Nanobody mutants against a Streptomyces MBL fold metallo-hydrolase

A histidine sits on a strand of the target, an MBL fold metallo-hydrolase from Streptomyces, with aliphatic side chains nearby and acidic loops at the edges of the site. The binder is a 123-residue nanobody. All structures and binding outcomes here come from computation, not experiment.

Target sequence: REVEDGDILDFGGGAVVIAVPGHTEGSIALHLPEPAVLFTGDAVANVGRTMLGVFNTDRARAIESLHRLAKLEVETAVFGHGDPIGRGATAALQAAAAATM

Starting nanobody: QVQLVESGGGLVQAGGSLRLSCAASGRNFRLPTSAWFRQAPGKEREFVAAVKRRGSTNYADSVKGRFTISRDNAKNTVFLQMNSLKPEDTAVYYCAAPRLLLSNFPEDDFDYWGQGTQVTVSS

Predicted starting complex, target first:
């Protein structure tokens, strides 16, 4: 079954699907608000530093998606590429979004 | 689709109290944050108060000490206790909630909104 932006999946206290187009048109992230966990997929990478994902089909949309994720309260983030962040991930996402300006 | 329904508005004299309620319907997902906004005639809608699922609260400076937000997670209901009401508190009060746990409370990031309940404070 296909998932859409805003869908809520029954695990982790409710996992919210977030559309994060830019790497591909159909790229998604998953936000688990209760434990404050975010799975970014390839929209964001954490290789040496947290940054916009690479190999984007549409960089402008990818930047918009990153800025959307930077509004979230996130303790733990898991990325498609790079090491996870165990605590305080919001600050890293906000720094990555700021760097795209 | 989640619907938010406000109740408890009305006419009250200055110095009085009202308690607003917001009940969520049509969902099986517990909202991470619930908030109240208000809009007075001729003014922009403004943030009033928010409560996160874990209980942390935020208030606009104009209502601190007079308003108390709370939630009953078992009933999926949020309350706004408004004490020491002033004529400037007159507004339509809206219950709102995002799907996501937000780091701050920008109006644009709230997904669900009630229809609003009128609060009128006469002097």
């Amino acid at each position: 079954r296909e998932v859409e932006d805003g869908d809520i999946l029954d695990f982790g206290g409710g996992a919210v699907v977030i559309a994060v187009p830019g790497h591909t048109e159909g790229s998604i992230a998953l936000h688990l608000p209760e434990p404050a966990v975010l799975f970014t997929g390839d929209a964001v990478a954490n290789v040496g530093r947290t940054m916009l994902g690479v190999f984007n089909t549409d960089r402008a949309r990818a930047i918009e998606s990153l800025h959307r994720l930077a509004k979230l309260e996130v303790e733990t983030a898991v990325f498609g590429h790079g090491d996870p962040i165990g605590r305080g991930a919001t600050a890293a996402l906000q720094a990555a979004a700021a760097a795209t300006m | 689709q989640v619907q938010l329904v406000e109740s408890g508005g009305g006419l009250v004299q200055a110095g009085g109290s009202l308690r607003l309620s917001c009940a969520a319907s049509g969902r099986n997902f517990r909202l991470p944050t619930s908030a109240w906004f208000r809009q007075a005639p001729g003014k922009e809608r403004e943030f009033v108060a928010a409560v996160k699922r874990r209980g942390s609260t935020n208030y606009a400076d104009s209502v601190k000490g007079r308003f108390t937000i709370s939630r009953d997670n078992a009933k999926n209901t949020v309350f706004l206790q408004m004490n020491s009401l002033k004529p400037e508190d007159t507004a339509v009060y809206y219950c709102a909630a995002p799907r996501l746990l937000l780091s701050n409370f920008p109006e644009d990031d709230f997904d669900y909104w009630g229809q609003g309940t009128q609060v009128t404070v006469s002097s």

Numbering runs sequentially along each chain, not by an antibody scheme. In the starting model, L100 in the binder's CDR3 rests against target V16, I18, H31 and L72. Binder L101 and S103 make backbone hydrogen bonds with target E73 and K71, and binder K52, R53 and D109 form salt bridges with target E73, E34 and K71, respectively. Mutations are always in the binder, and each mutant is compared with the parent, the best design so far.

R99→W sharply reduces predicted binding. The parent's arginine, in CDR3, lies against target G6, while the mutant has no reliable placement on the target. A rigid indole may fit poorly here or disturb the loop just ahead of L100.

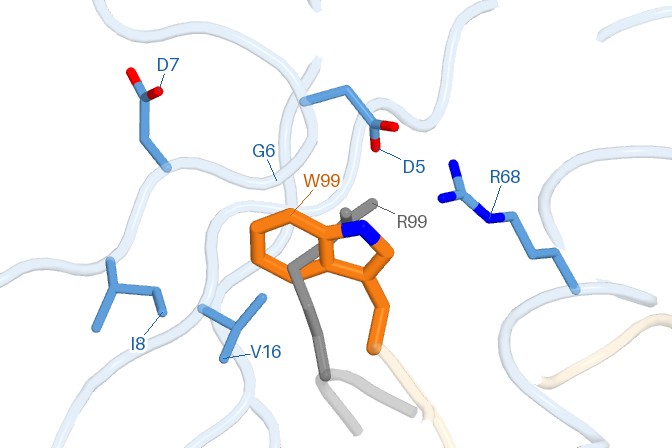
R99→W near target G6, I8 and V16, with the mutant laid onto the parent's pose; old side chains are gray, new ones orange and target residues blue. Each close-up shows one of several predicted models, with close polar atoms joined by dashes; the text goes by what most predictions agree on, which may be fewer bonds.

L102→W gives a much poorer predicted binder. This CDR3 leucine only grazes target K71, L72 and E73, and with tryptophan the model settles on no clear complex. Since both neighbors hydrogen-bond to the target backbone, extra bulk between them could upset that pairing.

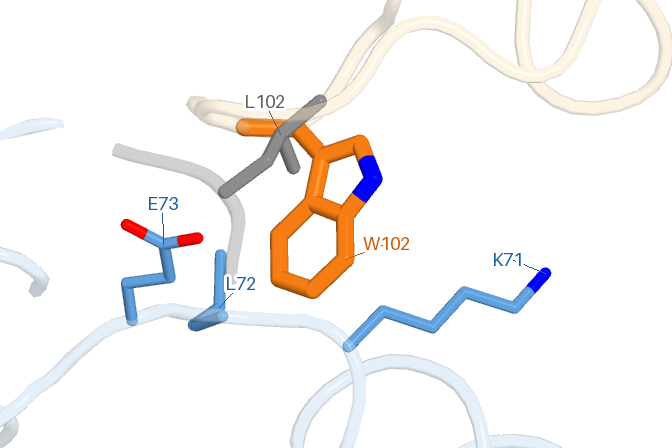
L102→W beside target K71, L72 and E73.

The mutant with L100→T, L101→G and S103→T is far less likely to bind, by the model. No dependable pose remains. Threonine offers less nonpolar surface to the patch around target V16 and I18, and glycine removes the side chain that meets target P33 and E73. Either loss is a plausible cause, though the mutations are not tested separately.

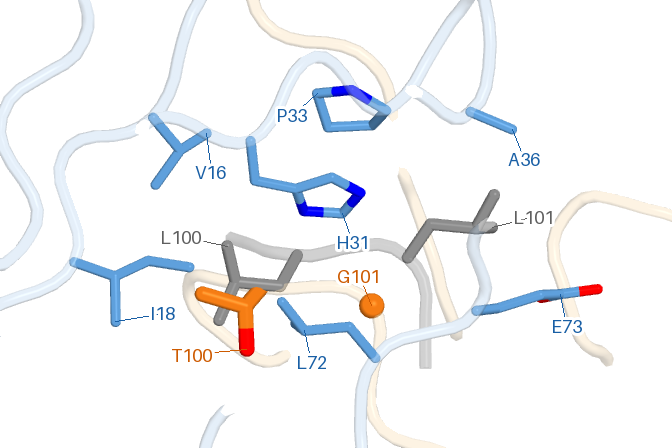
L100→T and L101→G near target V16, I18, H31, P33 and E73.

With R53→F, L100→W and D109→N, predicted affinity decreases steeply, and the binding mode becomes uncertain. The mutant removes the charges that pair with target E34 and K71 and puts a large ring where leucine fits the hydrophobic patch. The damage cannot be assigned to any one change.

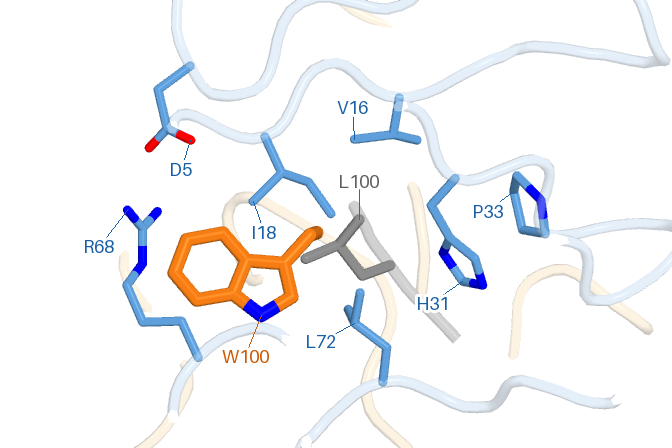
L100→W among target V16, I18, H31 and L72.

S103→K improves predicted binding and gives a new parent. Lysine keeps the backbone-to-backbone hydrogen bond with target K71 but gives up serine's additional bond to that backbone and its contact with target E73. Binder R53 also loses its salt bridge with target E34. A positive charge near E73 may help, but the contacts themselves do not explain the gain.

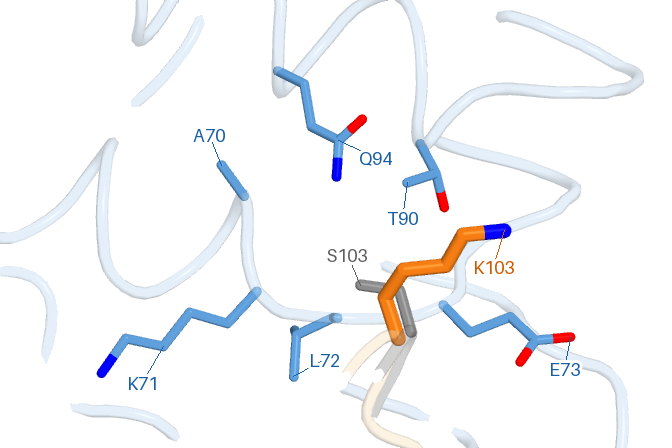
S103→K near target K71, E73, T90 and Q94.

P106→D is favored by the calculation and is carried forward. Neither residue at this CDR3 position holds a steady contact with the target, yet the salt bridge from binder R53 to target E34 returns. The effect is presumably indirect, perhaps through a change in the loop's shape once proline is gone.

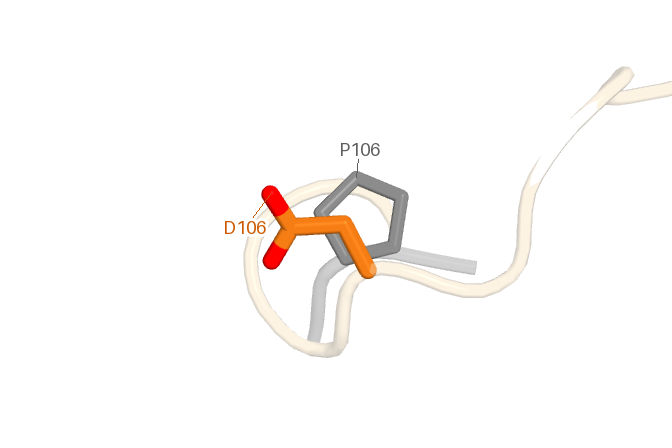
P106→D, with no target residue close enough to be drawn.

Combining P32→R, R99→F and L100→P greatly reduces predicted binding. In the parent, P32 of CDR1 meets target P33, R99 hydrogen-bonds to the backbone of target G6 and touches target V16, and L100 covers the hydrophobic patch. The mutant cannot be placed with confidence. Proline's short reach at 100 is one possible cause among several.

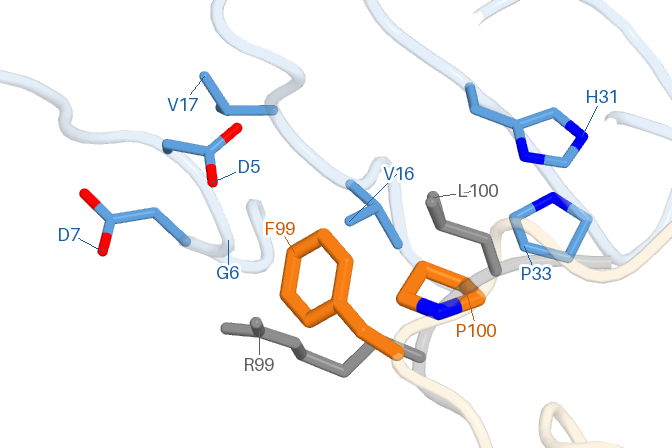
R99→F and L100→P near target G6, V16 and H31, with the mutant laid onto the parent's pose.

For R99→S, predicted affinity decreases by a wide margin, and no convincing complex forms. Serine is probably too short to replace arginine's contacts with target G6 and V16. Since tryptophan also fares badly, excess bulk cannot be the whole story, and the position may help set the conformation of CDR3.

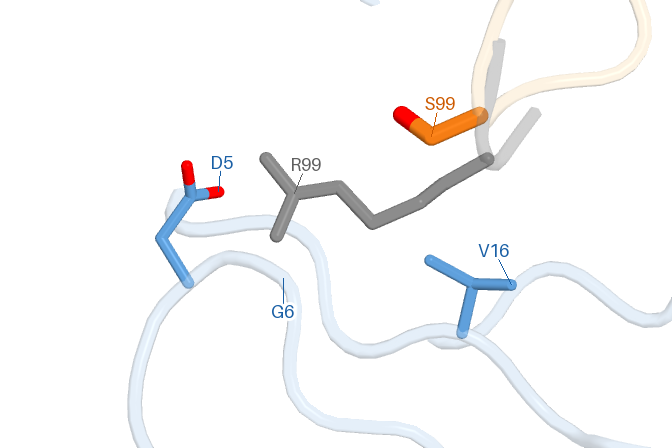
R99→S beside target D5, G6 and V16.

R30→K, P32→E and L102→E together make a poorer predicted binder, in a shifted pose. Where R30 only brushes target G13 and E34, K30 lies against target I8 and V16 and hydrogen-bonds to the G13 backbone. E102 remains marginal. E32 leaves target P33 for L72 and the backbone of E73, which brings two negative charges close together. Binder K52 and R54 find new contacts, but the K52 and R53 salt bridges and R99's bond to target G6 are lost. Repulsion from E73 may contribute to the shift.

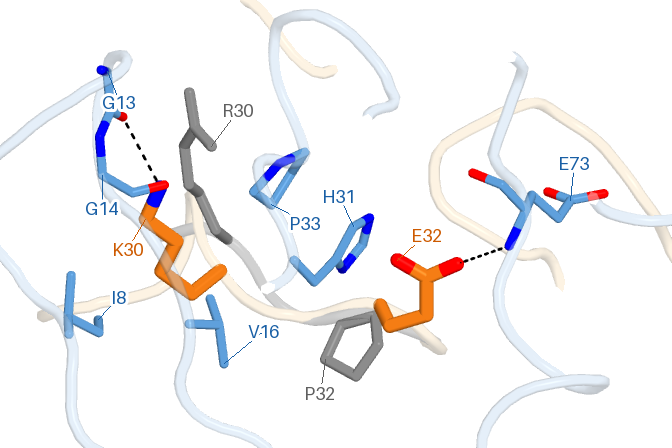
R30→K and P32→E near target I8, G13, V16, P33 and E73, with the parent laid onto the new pose.

P98→D, R99→P and K103→A leave predicted binding essentially unchanged, so the parent stays. Position 98 makes no lasting contact before or after. P99 loses the bond to target G6 and only skims target V16 and P33, while A103 keeps the backbone bond with target K71 and touches target E73. In this combination, neither R99 nor K103 is indispensable. Proline may supply a backbone shape that tryptophan and serine do not.

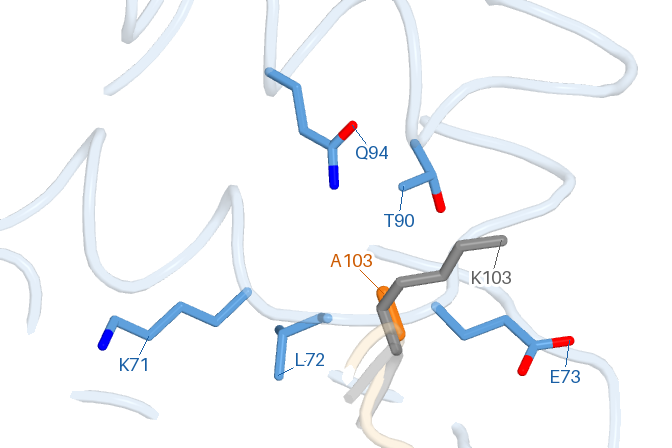
K103→A near target K71, L72 and E73.

The calculation strongly disfavors R30→Y with L102→R and D109→L, and yields no trustworthy pose. R30 and L102 have only glancing contacts to lose, whereas D109 forms the salt bridge with target K71. Removing that acid while adding a positive charge near the same lysine is a plausible, unproven explanation.

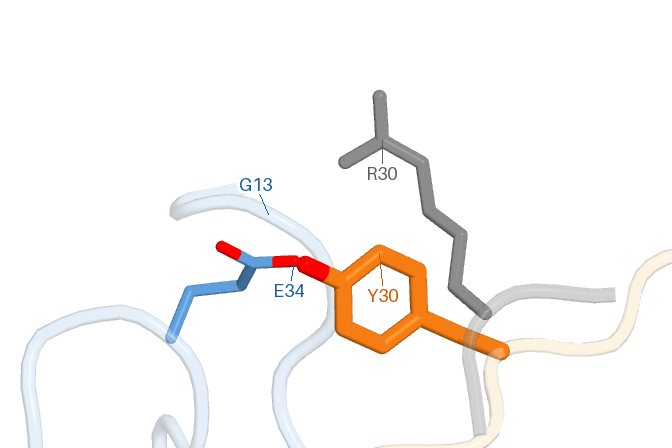
R30→Y near target G13 and E34, with the mutant laid onto the parent's pose.

With P32→A, T33→V, S56→R and P98→T, predicted affinity increases, and this mutant becomes the parent. A32 keeps the contact with target P33, binder positions 33 and 98 still have no steady partner, and binder L101 loses a contact with target A36. In CDR2, R56 forms a salt bridge with target E73 where serine made no stable contact. That added charge pair is chemically attractive, but its share of the gain is not isolated.

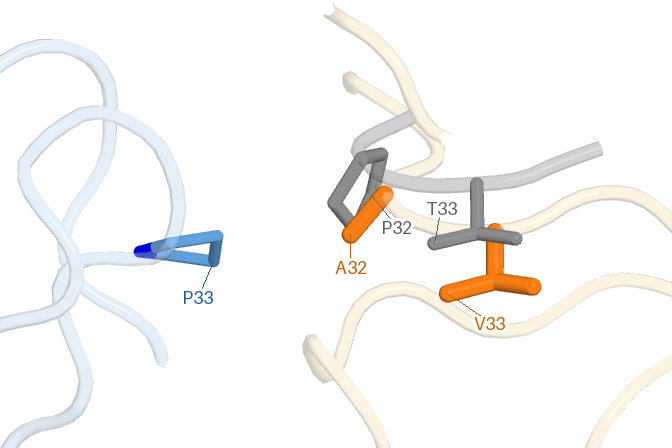
P32→A and T33→V with target P33.

R56→Y, R99→V, L101→I and K103→H make the design much less likely to bind, by the model, which finds no consistent docking. Tyrosine cannot form R56's salt bridge with target E73, and valine cannot reproduce R99's side-chain bond to target G6. Isoleucine and histidine alter the residues whose backbones pair with target E73 and K71. Any of these could matter.

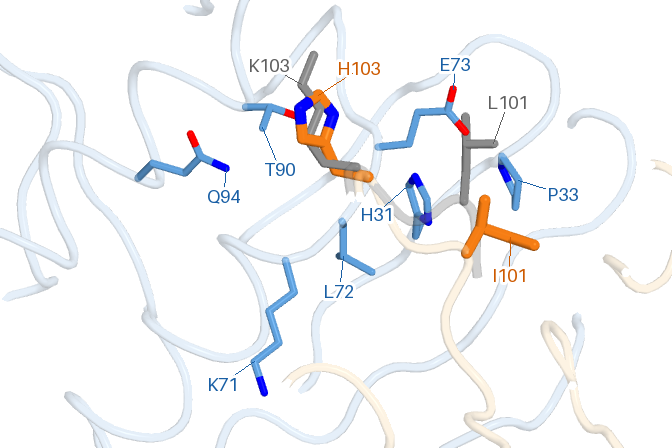
L101→I and K103→H near target P33, K71, E73 and T90.

Predicted binding is greatly reduced by R30→Y, L100→N, L102→T and K103→L, although a pose survives. Y30 trades a hydrogen bond to the target G13 backbone for contact with target P33 and E34. N100 hydrogen-bonds to target H31 and still meets target L72, but no longer reaches V16 or I18. T102 stays peripheral. L103 keeps its backbone bond and spreads over target K71, L72 and E73 as well as T90, while binder L101 and D109 lose packing against target P33 and K71. The new polar bond probably does not repay the lost hydrophobic cover, though other mutations share the result.

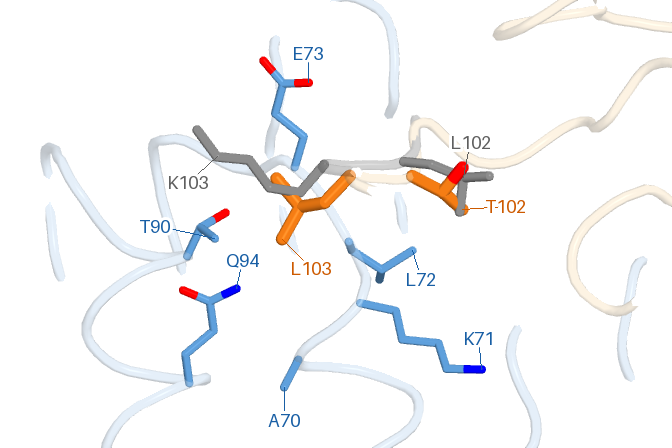
K103→L and L102→T near target K71, L72, E73 and T90.

R54→G, L101→R, N104→P and D109→L produce a far poorer predicted binder with no well-defined pose. The mutant removes the salt bridges from R54 to target E34 and from D109 to target K71, and it replaces the leucine against target P33 with a charged side chain. N104 has little contact with the target, but proline there could bend the adjoining backbone. These effects cannot be separated.

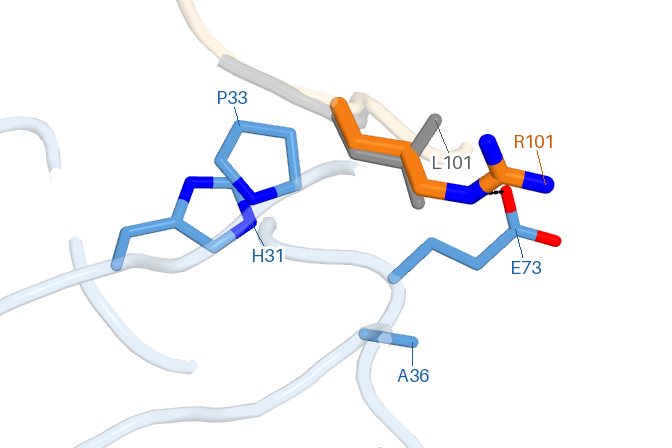
L101→R near target H31, P33, A36 and E73.

F29→S, R53→G and R99→P yield a better predicted binder, and all three are kept. S29 gives up a faint contact with target I8, and G53 gives up the salt bridge with target E34. P99 rests against target V16 in place of arginine's contacts with target G6 and I8. The contacts, mostly losses, do not account for the improvement. Proline is again tolerated at 99, consistent with a role in holding the loop, but it cannot be credited alone.

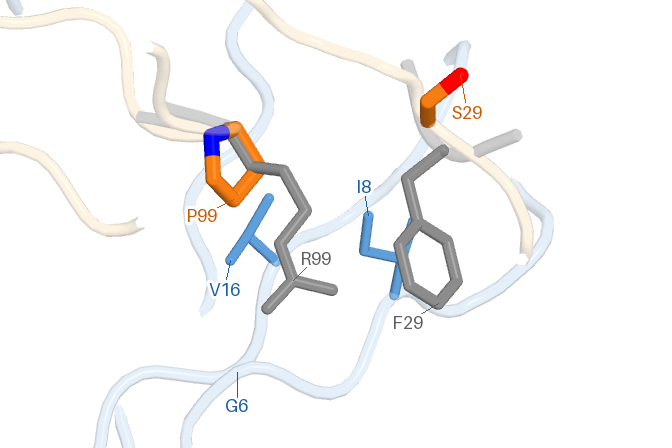
R99→P and F29→S near target G6, I8 and V16.

This mutant is the best design overall. It carries F29→S, P32→A, T33→V, R53→G, S56→R, P98→T, R99→P, S103→K and P106→D. Its predicted binding is much improved over the start, with moderate confidence in the modelled interface.

Final nanobody: QVQLVESGGGLVQAGGSLRLSCAASGRNSRLAVSAWFRQAPGKEREFVAAVKGRGRTNYADSVKGRFTISRDNAKNTVFLQMNSLKPEDTAVYYCAATPLLLKNFDEDDFDYWGQGTQVTVSS

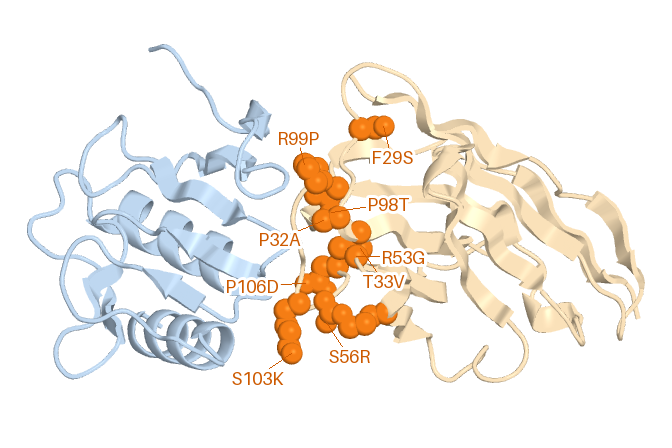
The final complex, with the target pale blue, the binder pale orange and side chains that differ from the start as orange spheres.

Against this target, the predictions favor a CDR3 with leucine at 100 covering target V16, I18, H31 and L72, and leucine at 101 against target P33 and E73. Every mutant replacing either is strongly disfavored, although each also carries other changes. The backbones of binder 101 and 103 pair with target E73 and K71, with lysine preferred to serine at 103. Complementary charges surround this core: binder K52 and R56 for target E73, and binder D109 for target K71. A salt bridge to target E34 appears dispensable.

At the edges, the favored design has binder R30 reaching the target G13 backbone, a small nonpolar residue at 32 against target P33, and aspartate at 106 despite its lack of direct contact. Position 99 accepts arginine or, in the combinations tried, proline. The calculations argue directly against tryptophan or serine at 99 and tryptophan at 102, and more tentatively against an acid at 32 close to target E73 or the loss of the acid at 109.